# Shaping a minibinder for a response regulatory domain protein

The starting design is a 66-residue minibinder with three helices, all resting against its target, a response regulatory domain-containing protein from Acidobacteriota. All structures and effects described here are computed predictions rather than measurements, and real binding may differ.

Target sequence: MRVRASALLTSLTKRLLRHKEPVPPVILFVDDDELVRSYVSRVLRQAGYRTAIAKDAADAMRVASADGPFNLLLTDLMMPQMNGDELARRLRVKQPDLPVLYLTGFSDRLFSERMTLWEGEAFLEKPCTPKGLLEAVSMISLTCSAS

Starting binder: SALMFIGVDPVVRAYMRRPVISRRDTDDLLLLLEMVIEQETNPVFKRGYKRMYRRAKDKADNYFNQ

Folding the sequences together gives this model.
Amino acid sequence: MRVRASALLTSLTKRLLRHKEPVPPVILFVDDDELVRSYVSRVLRQAGYRTAIAKDAADAMRVASADGPFNLLLTDLMMPQMNGDELARRLRVKQPDLPVLYLTGFSDRLFSERMTLWEGEAFLEKPCTPKGLLEAVSMISLTCSAS
Amino acid sequence: SALMFIGVDPVVRAYMRRPVISRRDTDDLLLLLEMVIEQETNPVFKRGYKRMYRRAKDKADNYFNQ
Repeated sequence: MRVRASALLTSLTKRLLRHKEPVPPVILFVDDDELVRSYVSRVLRQAGYRTAIAKDAADAMRVASADGPFNLLLTDLMMPQMNGDELARRLRVKQPDLPVLYLTGFSDRLFSERMTLWEGEAFLEKPCTPKGLLEAVSMISLTCSAS
Repeated sequence: SALMFIGVDPVVRAYMRRPVISRRDTDDLLLLLEMVIEQETNPVFKRGYKRMYRRAKDKADNYFNQ
């Protein structure tokens, strides 16, 4: 019987990772589109997450300073003034293990294909369904709880 | 795929953080990484998996052989 990558991933997940804690994670969500901010925040909140919302990187840093720490940074990759990858680097000064999920559009592909993803970073391509978003958020939040 | 990459990352991080690692977990993790490297067509994920492989292998070599 051939071994499949999905079977190995499932087995290793059970051996090395703990189930998500019942305390709802707090997500910092950054998007410059007001309608997207409202919609995605509602999807996350209805699924049981707590959310803090920012319209751009400068706003995100202000919010993080006031309301941190967070369990996940969910951010547009391409934003005016400061892209999501630079925002992530700045927020990780105070939270070195902060997981990051970059939302990428089709037009971002050439930029995103050249990036180096560090530990705890991943891409999720837009458009995505609410189910796809929630699956990605749940999976990237599977970490060994240090505390 | 994005979901595969998202799922593999925390497994690698857990392995790298553990002070004690097993031969079975090591062999399974390195095999998983070899398979996803071969199968992956997205260059950023492929580079990410290769970096994960190098780190896990270095840890395993130091732990089991030295």

Helix 1 sets L3, F5 and I6 against a nonpolar surface formed by target L117, A122, A136, M139 and I140. Helix 2 lies along the target's N-terminal helix, covering its L8 and L12 with leucines and forming salt bridges with its R15. Helix 3 meets the target between E113 and F123.

## 1. D to I at position 9

Binder D9, in helix 1, hydrogen bonds to the backbone of target G120. With isoleucine here, the candidate is predicted to bind better and becomes the current lead. I9 rests against G120, and binder P10 gains target L142. Nonpolar contact may cost less here than partly burying a charge.

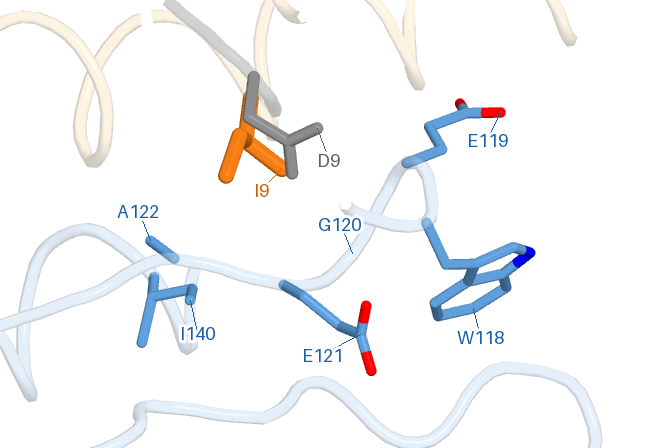
D to I at position 9 near target G120, with the old side chain gray, the new one orange and target residues blue. Dashes in these pictures mark polar contacts in a single prediction; the description keeps to bonds found in a majority of the models.

## 2. G to Q at position 48

Binder G48, in helix 3, has no lasting contact with the target. Glutamine is expected to reduce affinity, so the lead stays. Q48 reaches target L117, while binder P10 trades target L142 for T143. These contacts do not clearly explain the loss.

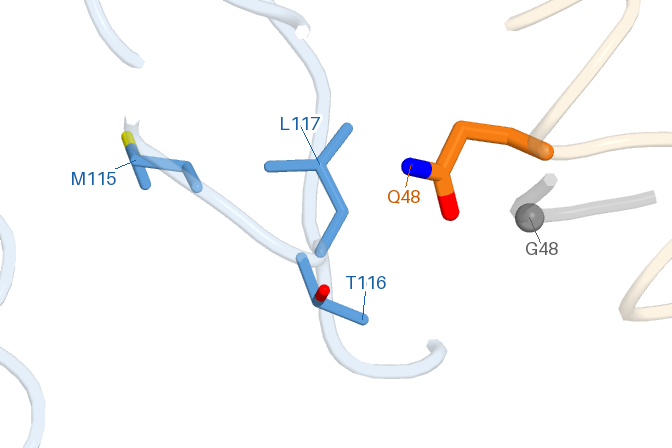
G to Q at position 48 beside target M115, T116 and L117.

## 3. F to N at position 5

The ring of binder F5 lies against target L117 and A122. Asparagine is predicted to bind far worse and is dropped. No reliable placement emerges for the binder, probably because a small polar amide cannot replace a broad hydrophobic surface.

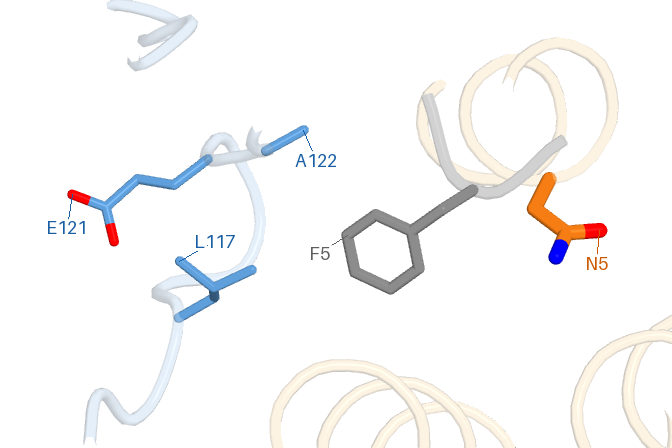
F to N at position 5, overlaid on the earlier pose, near target L117 and A122.

## 4. R to E at position 18

Binder R18, in the loop after helix 1, leans on target L16 and hydrogen bonds to its backbone. Glutamate is expected to hurt badly and is rejected. The binding arrangement becomes uncertain, perhaps because glutamate lacks arginine's reach and its hydrogen-donating guanidinium group.

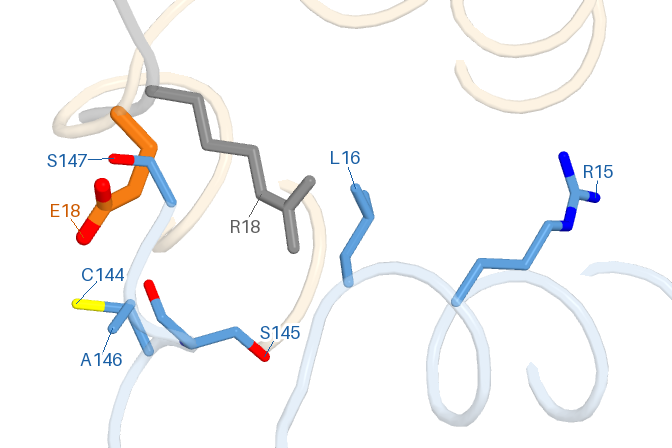
R to E at position 18, overlaid on the earlier pose, near target R15 and L16.

## 5. A to L at position 2

Binder A2 only grazes target F123. A large drop in affinity is predicted for leucine, so alanine stays. L2 meets target L124, but binder L3 loses target A136 and binder I6 loses target L101. The added bulk may disturb the seating of helix 1.

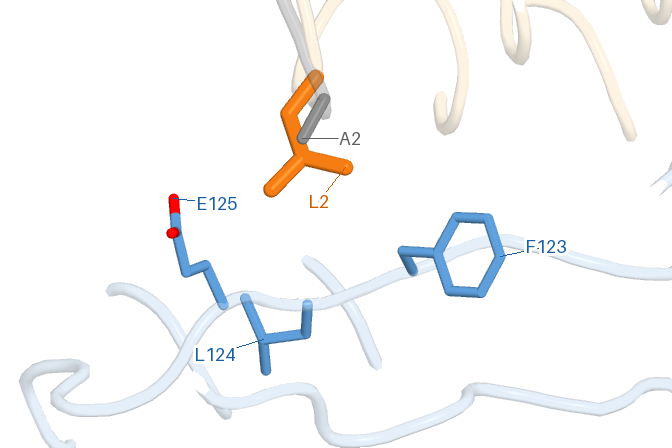
A to L at position 2 beside target F123, L124 and E125.

## 6. R to K at position 18

Lysine keeps the positive charge of binder R18, which contacts target L16 and bonds to its backbone. This candidate is predicted to bind far worse and is set aside. Its position on the target is unresolved. Together with the glutamate result, this suggests that arginine's shape and hydrogen bonding matter beyond its charge.

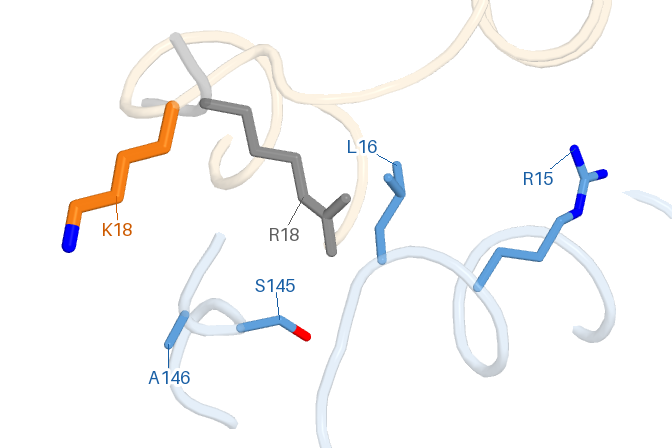
R to K at position 18, overlaid on the earlier pose, near target R15 and L16.

## 7. L to D at position 31

Binder L31, in helix 2, sits against target L8. Aspartate is expected to reduce affinity sharply, and leucine remains. The complex cannot be modelled with confidence. A carboxylate prefers water and is probably a poor partner for the target's leucine.

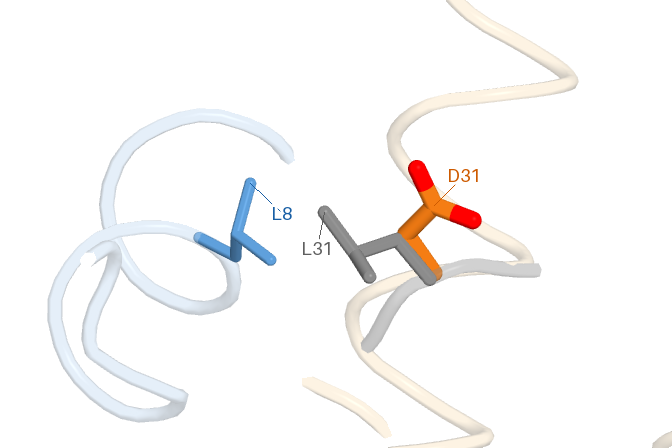
L to D at position 31, overlaid on the earlier pose, beside target L8.

## 8. R to H at position 55

Binder R55, in helix 3, forms a salt bridge with target E119. With histidine, predicted binding is much worse, and the lead holds. No dependable pose is found. Histidine is shorter and mostly uncharged at neutral pH, so it likely cannot sustain the bridge.

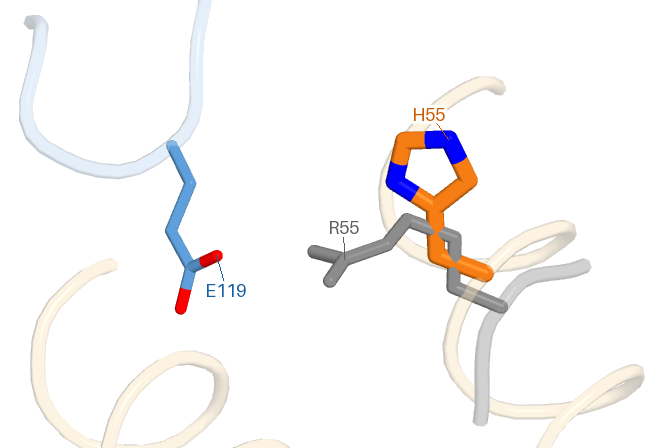
R to H at position 55 with target E119.

## 9. P to V at position 10

Binder P10, within helix 1, touches target L17 and L142. Valine is expected to hurt, so the lead keeps proline. V10 retains both partners and adds target T143, while binder V11 gains target L9. The contacts leave the loss unexplained: touching more need not mean fitting better.

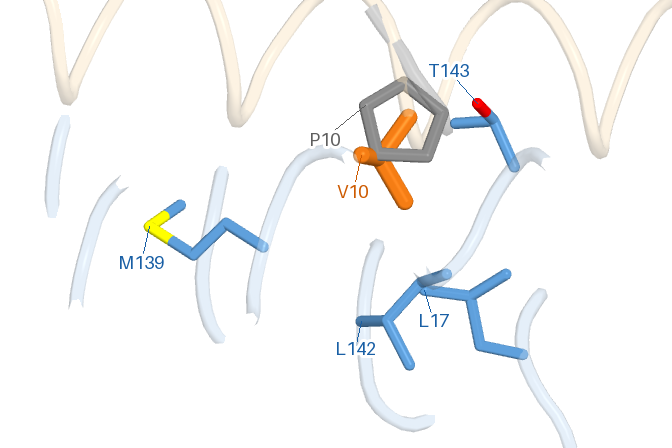
P to V at position 10 among target L17, L142 and T143.

## 10. Y to Q at position 15

Binder Y15 makes only glancing contact with target L16. The glutamine candidate is predicted to bind far worse and is discarded. Its docking is uncertain. So light a contact hardly explains the effect, though a large ring might support the binder's own fold.

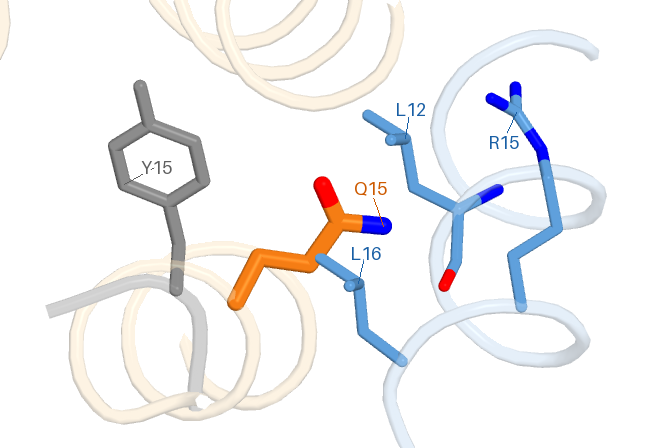
Y to Q at position 15, overlaid on the earlier pose, near target L12, R15 and L16.

## 11. I to K at position 6

Binder I6 nestles among target L101, A122, A136, M139 and I140. Lysine is expected to hurt severely and is not kept. The binder shifts, K6 finds no stable partner, and binder L3 and F5 lose contacts too. This hydrophobic pocket probably cannot accommodate a charge.

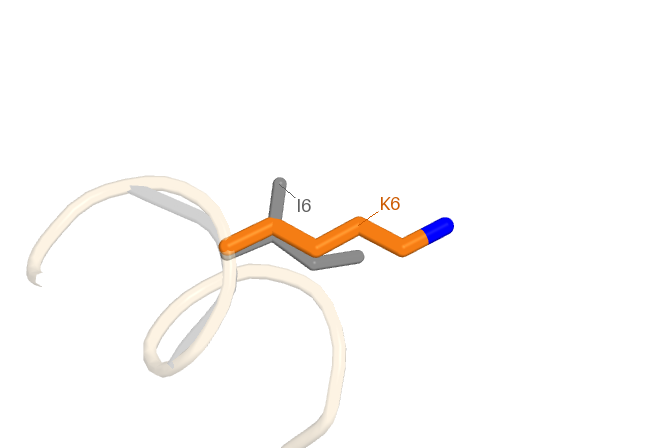
I to K at position 6, with the old binder overlaid on the new pose and no target residue close enough to draw.

## 12. L to I at position 29

Binder L29, in helix 2, contacts target L12. Its isomer isoleucine is predicted to bind much worse, leaving the lead unchanged. There is no trustworthy pose to inspect, but branching nearer the backbone may spoil the fit or weaken the helix.

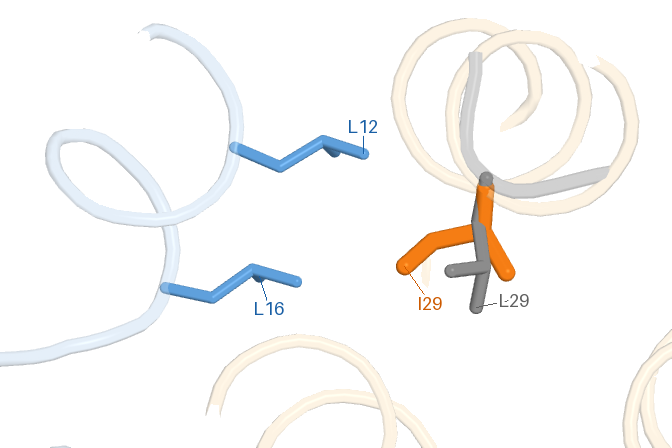
L to I at position 29, overlaid on the earlier pose, near target L12 and L16.

## 13. V to F at position 12

Binder V12, in helix 1, makes no consistent target contact. Phenylalanine is expected to enhance affinity, and the current lead now carries I9 and F12. The ring reaches target E119, plausibly covering the nonpolar stem of a side chain that valine is too short to meet.

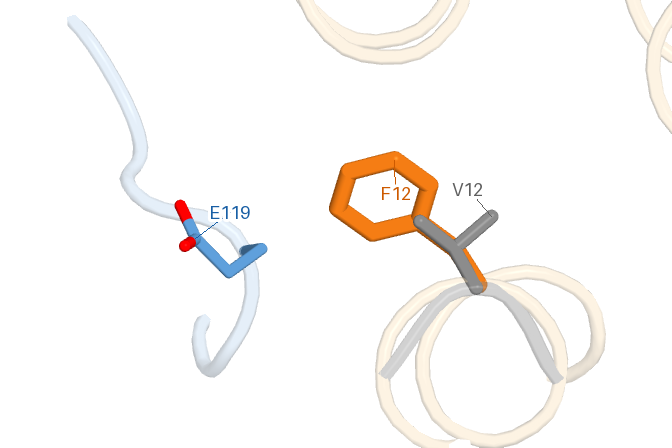
V to F at position 12 beside target E119.

## 14. G to Q at position 48, with F12 present

Binder G48 still lacks a steady partner in the current lead. Here glutamine is predicted to bind far worse and is not adopted. Q48 hydrogen bonds to the backbone of target L117 and touches both L117 and W118. However, binder M4, F5 and I6 lose target L9, L117 and A122, respectively, so in this setting the local gain may come at helix 1's expense.

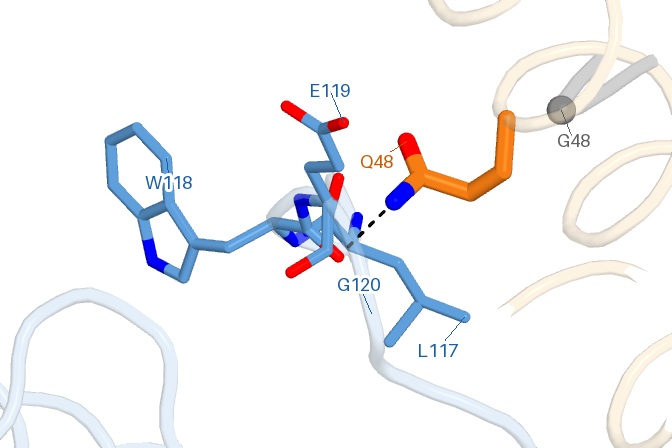
G to Q at position 48 near target L117 and W118.

## 15. F to N at position 5, with F12 present

Binder F5 continues to cover target L117 and A122. Asparagine is again expected to reduce affinity greatly, so F5 stays. N5 has no lasting target contact, and binder I6 loses target A136 and M139. New contacts elsewhere, such as binder F45 with target L117, apparently cannot make up for the ring.

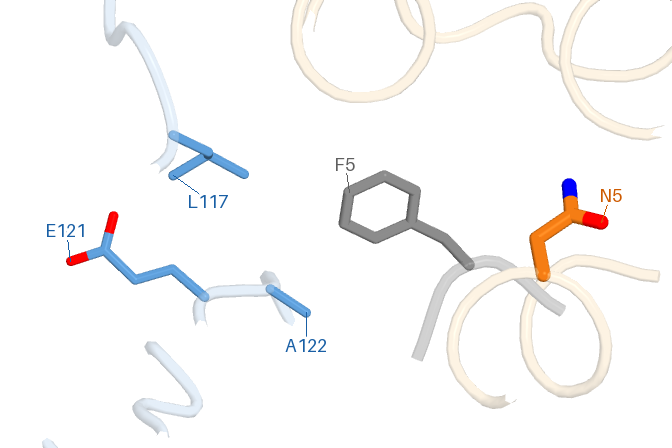
F to N at position 5 near target L117, E121 and A122.

## 16. F to H at position 12, M to Y at position 35, R to W at position 47

Binder F12 touches target E119, binder M35 lies against target R4 and A5, and binder R47 hydrogen bonds to the backbone of target E113 and M115. Together, the changes are expected to hurt greatly, and none is kept. The binder has no well-defined placement. Losing arginine's hydrogen bonds could contribute, but no single change can be blamed.

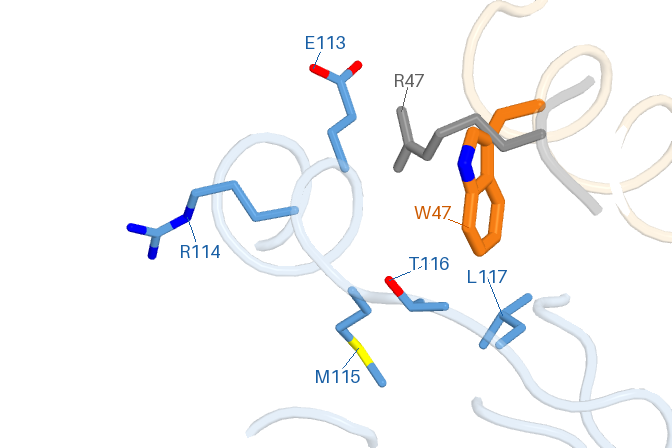
R to W at position 47, overlaid on the earlier pose, near target E113 and M115.

## 17. P to V at position 10, Y to W at position 15, G to Q at position 48

Binder P10 contacts target L17 and L142, binder Y15 brushes target L16, and binder G48 has no regular partner. The combined candidate is predicted to bind better and becomes the current lead, with all three changes carried forward.

V10 keeps target L17, W15 still only brushes target L16, and Q48 rests on target L117 and bonds to its backbone. Binder R13 gains a salt bridge to target E119 and a hydrogen bond to target T143, while binder F12 leaves E119 and binder A14 leaves L16. The new polar links may explain the gain. V10 and Q48 were each predicted to hurt alone, and W15 is untested alone, so the credit belongs to the combination.

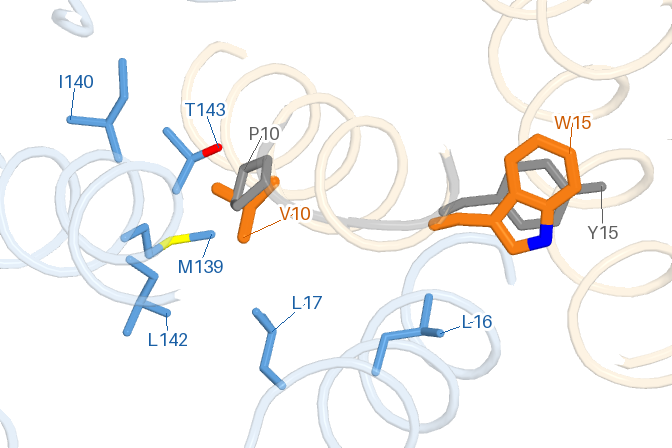
P to V at position 10 and Y to W at position 15 near target L16, L17, L142 and T143.

## 18. F to I at position 5

Binder F5 rests on target L117 and A122, and isoleucine keeps the position hydrophobic. The change is expected to reduce affinity and is dropped. I5 makes no steady target contact, and binder L3 loses target E135 and A136. Hydrophobicity alone seems insufficient without the ring's reach and flat shape.

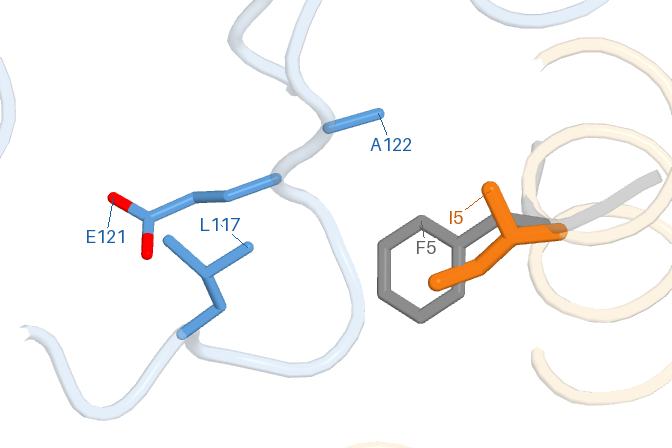
F to I at position 5 near target L117, E121 and A122.

## 19. M to R at position 4, Q to E at position 39, F to L at position 45

Binder M4 contacts target A5, S6 and L9, binder Q39 skims target A5, and binder F45 lies on target F123. Predicted binding is far worse with these changes, and the lead stands. Binder R4 and E39 only graze the target, L45 has no stable contact, and binder R13 loses its salt bridge with target E119. Poorer hydrophobic packing is a plausible cause, though the changes cannot be separated.

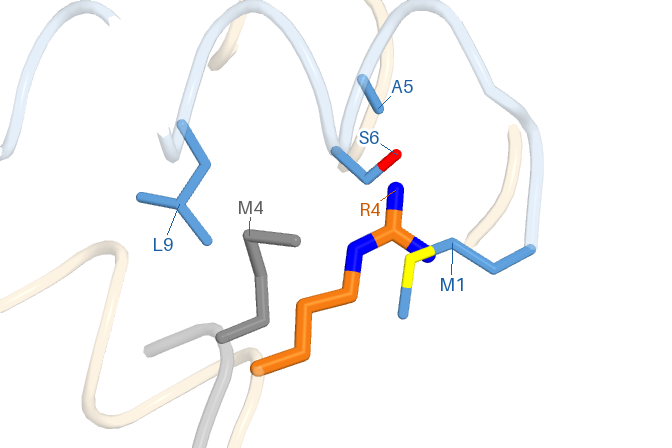
M to R at position 4 near target A5, S6 and L9.

## The resulting design

The best design overall is candidate 17, which is predicted to bind far better than the start and has a confidently modelled interface. It carries D to I at position 9, P to V at 10, V to F at 12, Y to W at 15 and G to Q at 48.

Final binder: SALMFIGVIVVFRAWMRRPVISRRDTDDLLLLLEMVIEQETNPVFKRQYKRMYRRAKDKADNYFNQ

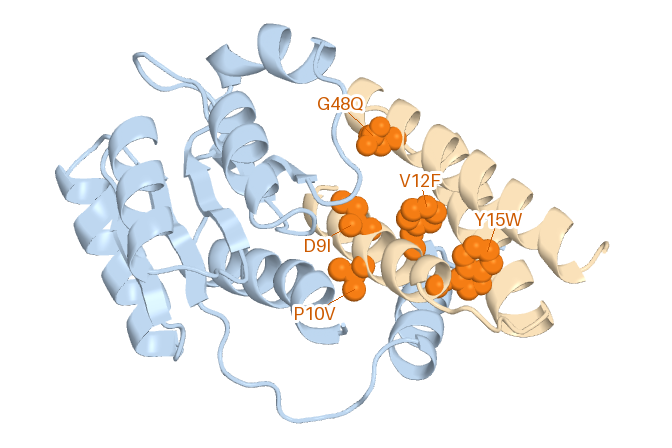
The final complex, with the target pale blue, the binder pale orange and side chains that differ from the start as orange spheres.

## What this target wants from a binder

The predictions favor close hydrophobic packing on two surfaces. One takes an aromatic ring at binder position 5, against target L117 and A122, and a nonpolar side chain at position 6, among target A136, M139 and I140. The other, the target's N-terminal helix, takes leucines at binder positions 29 and 31, with binder M4 and L32 packing alongside.

Around these surfaces, they favor long polar side chains: arginine at binder position 18 for the backbone of target L16, and at 55 for target E119. Isoleucine at binder position 9 and aromatic rings at 12 and 15 are also favored, despite little direct contact in the final model. Binder V10 and Q48 are favored only as a set with W15.

The predictions argue against charged or small polar residues on the hydrophobic faces, extra bulk at binder position 2, and new contacts that unseat helix 1. Even conservative changes, such as R to K at position 18 or L to I at position 29, are expected to be costly.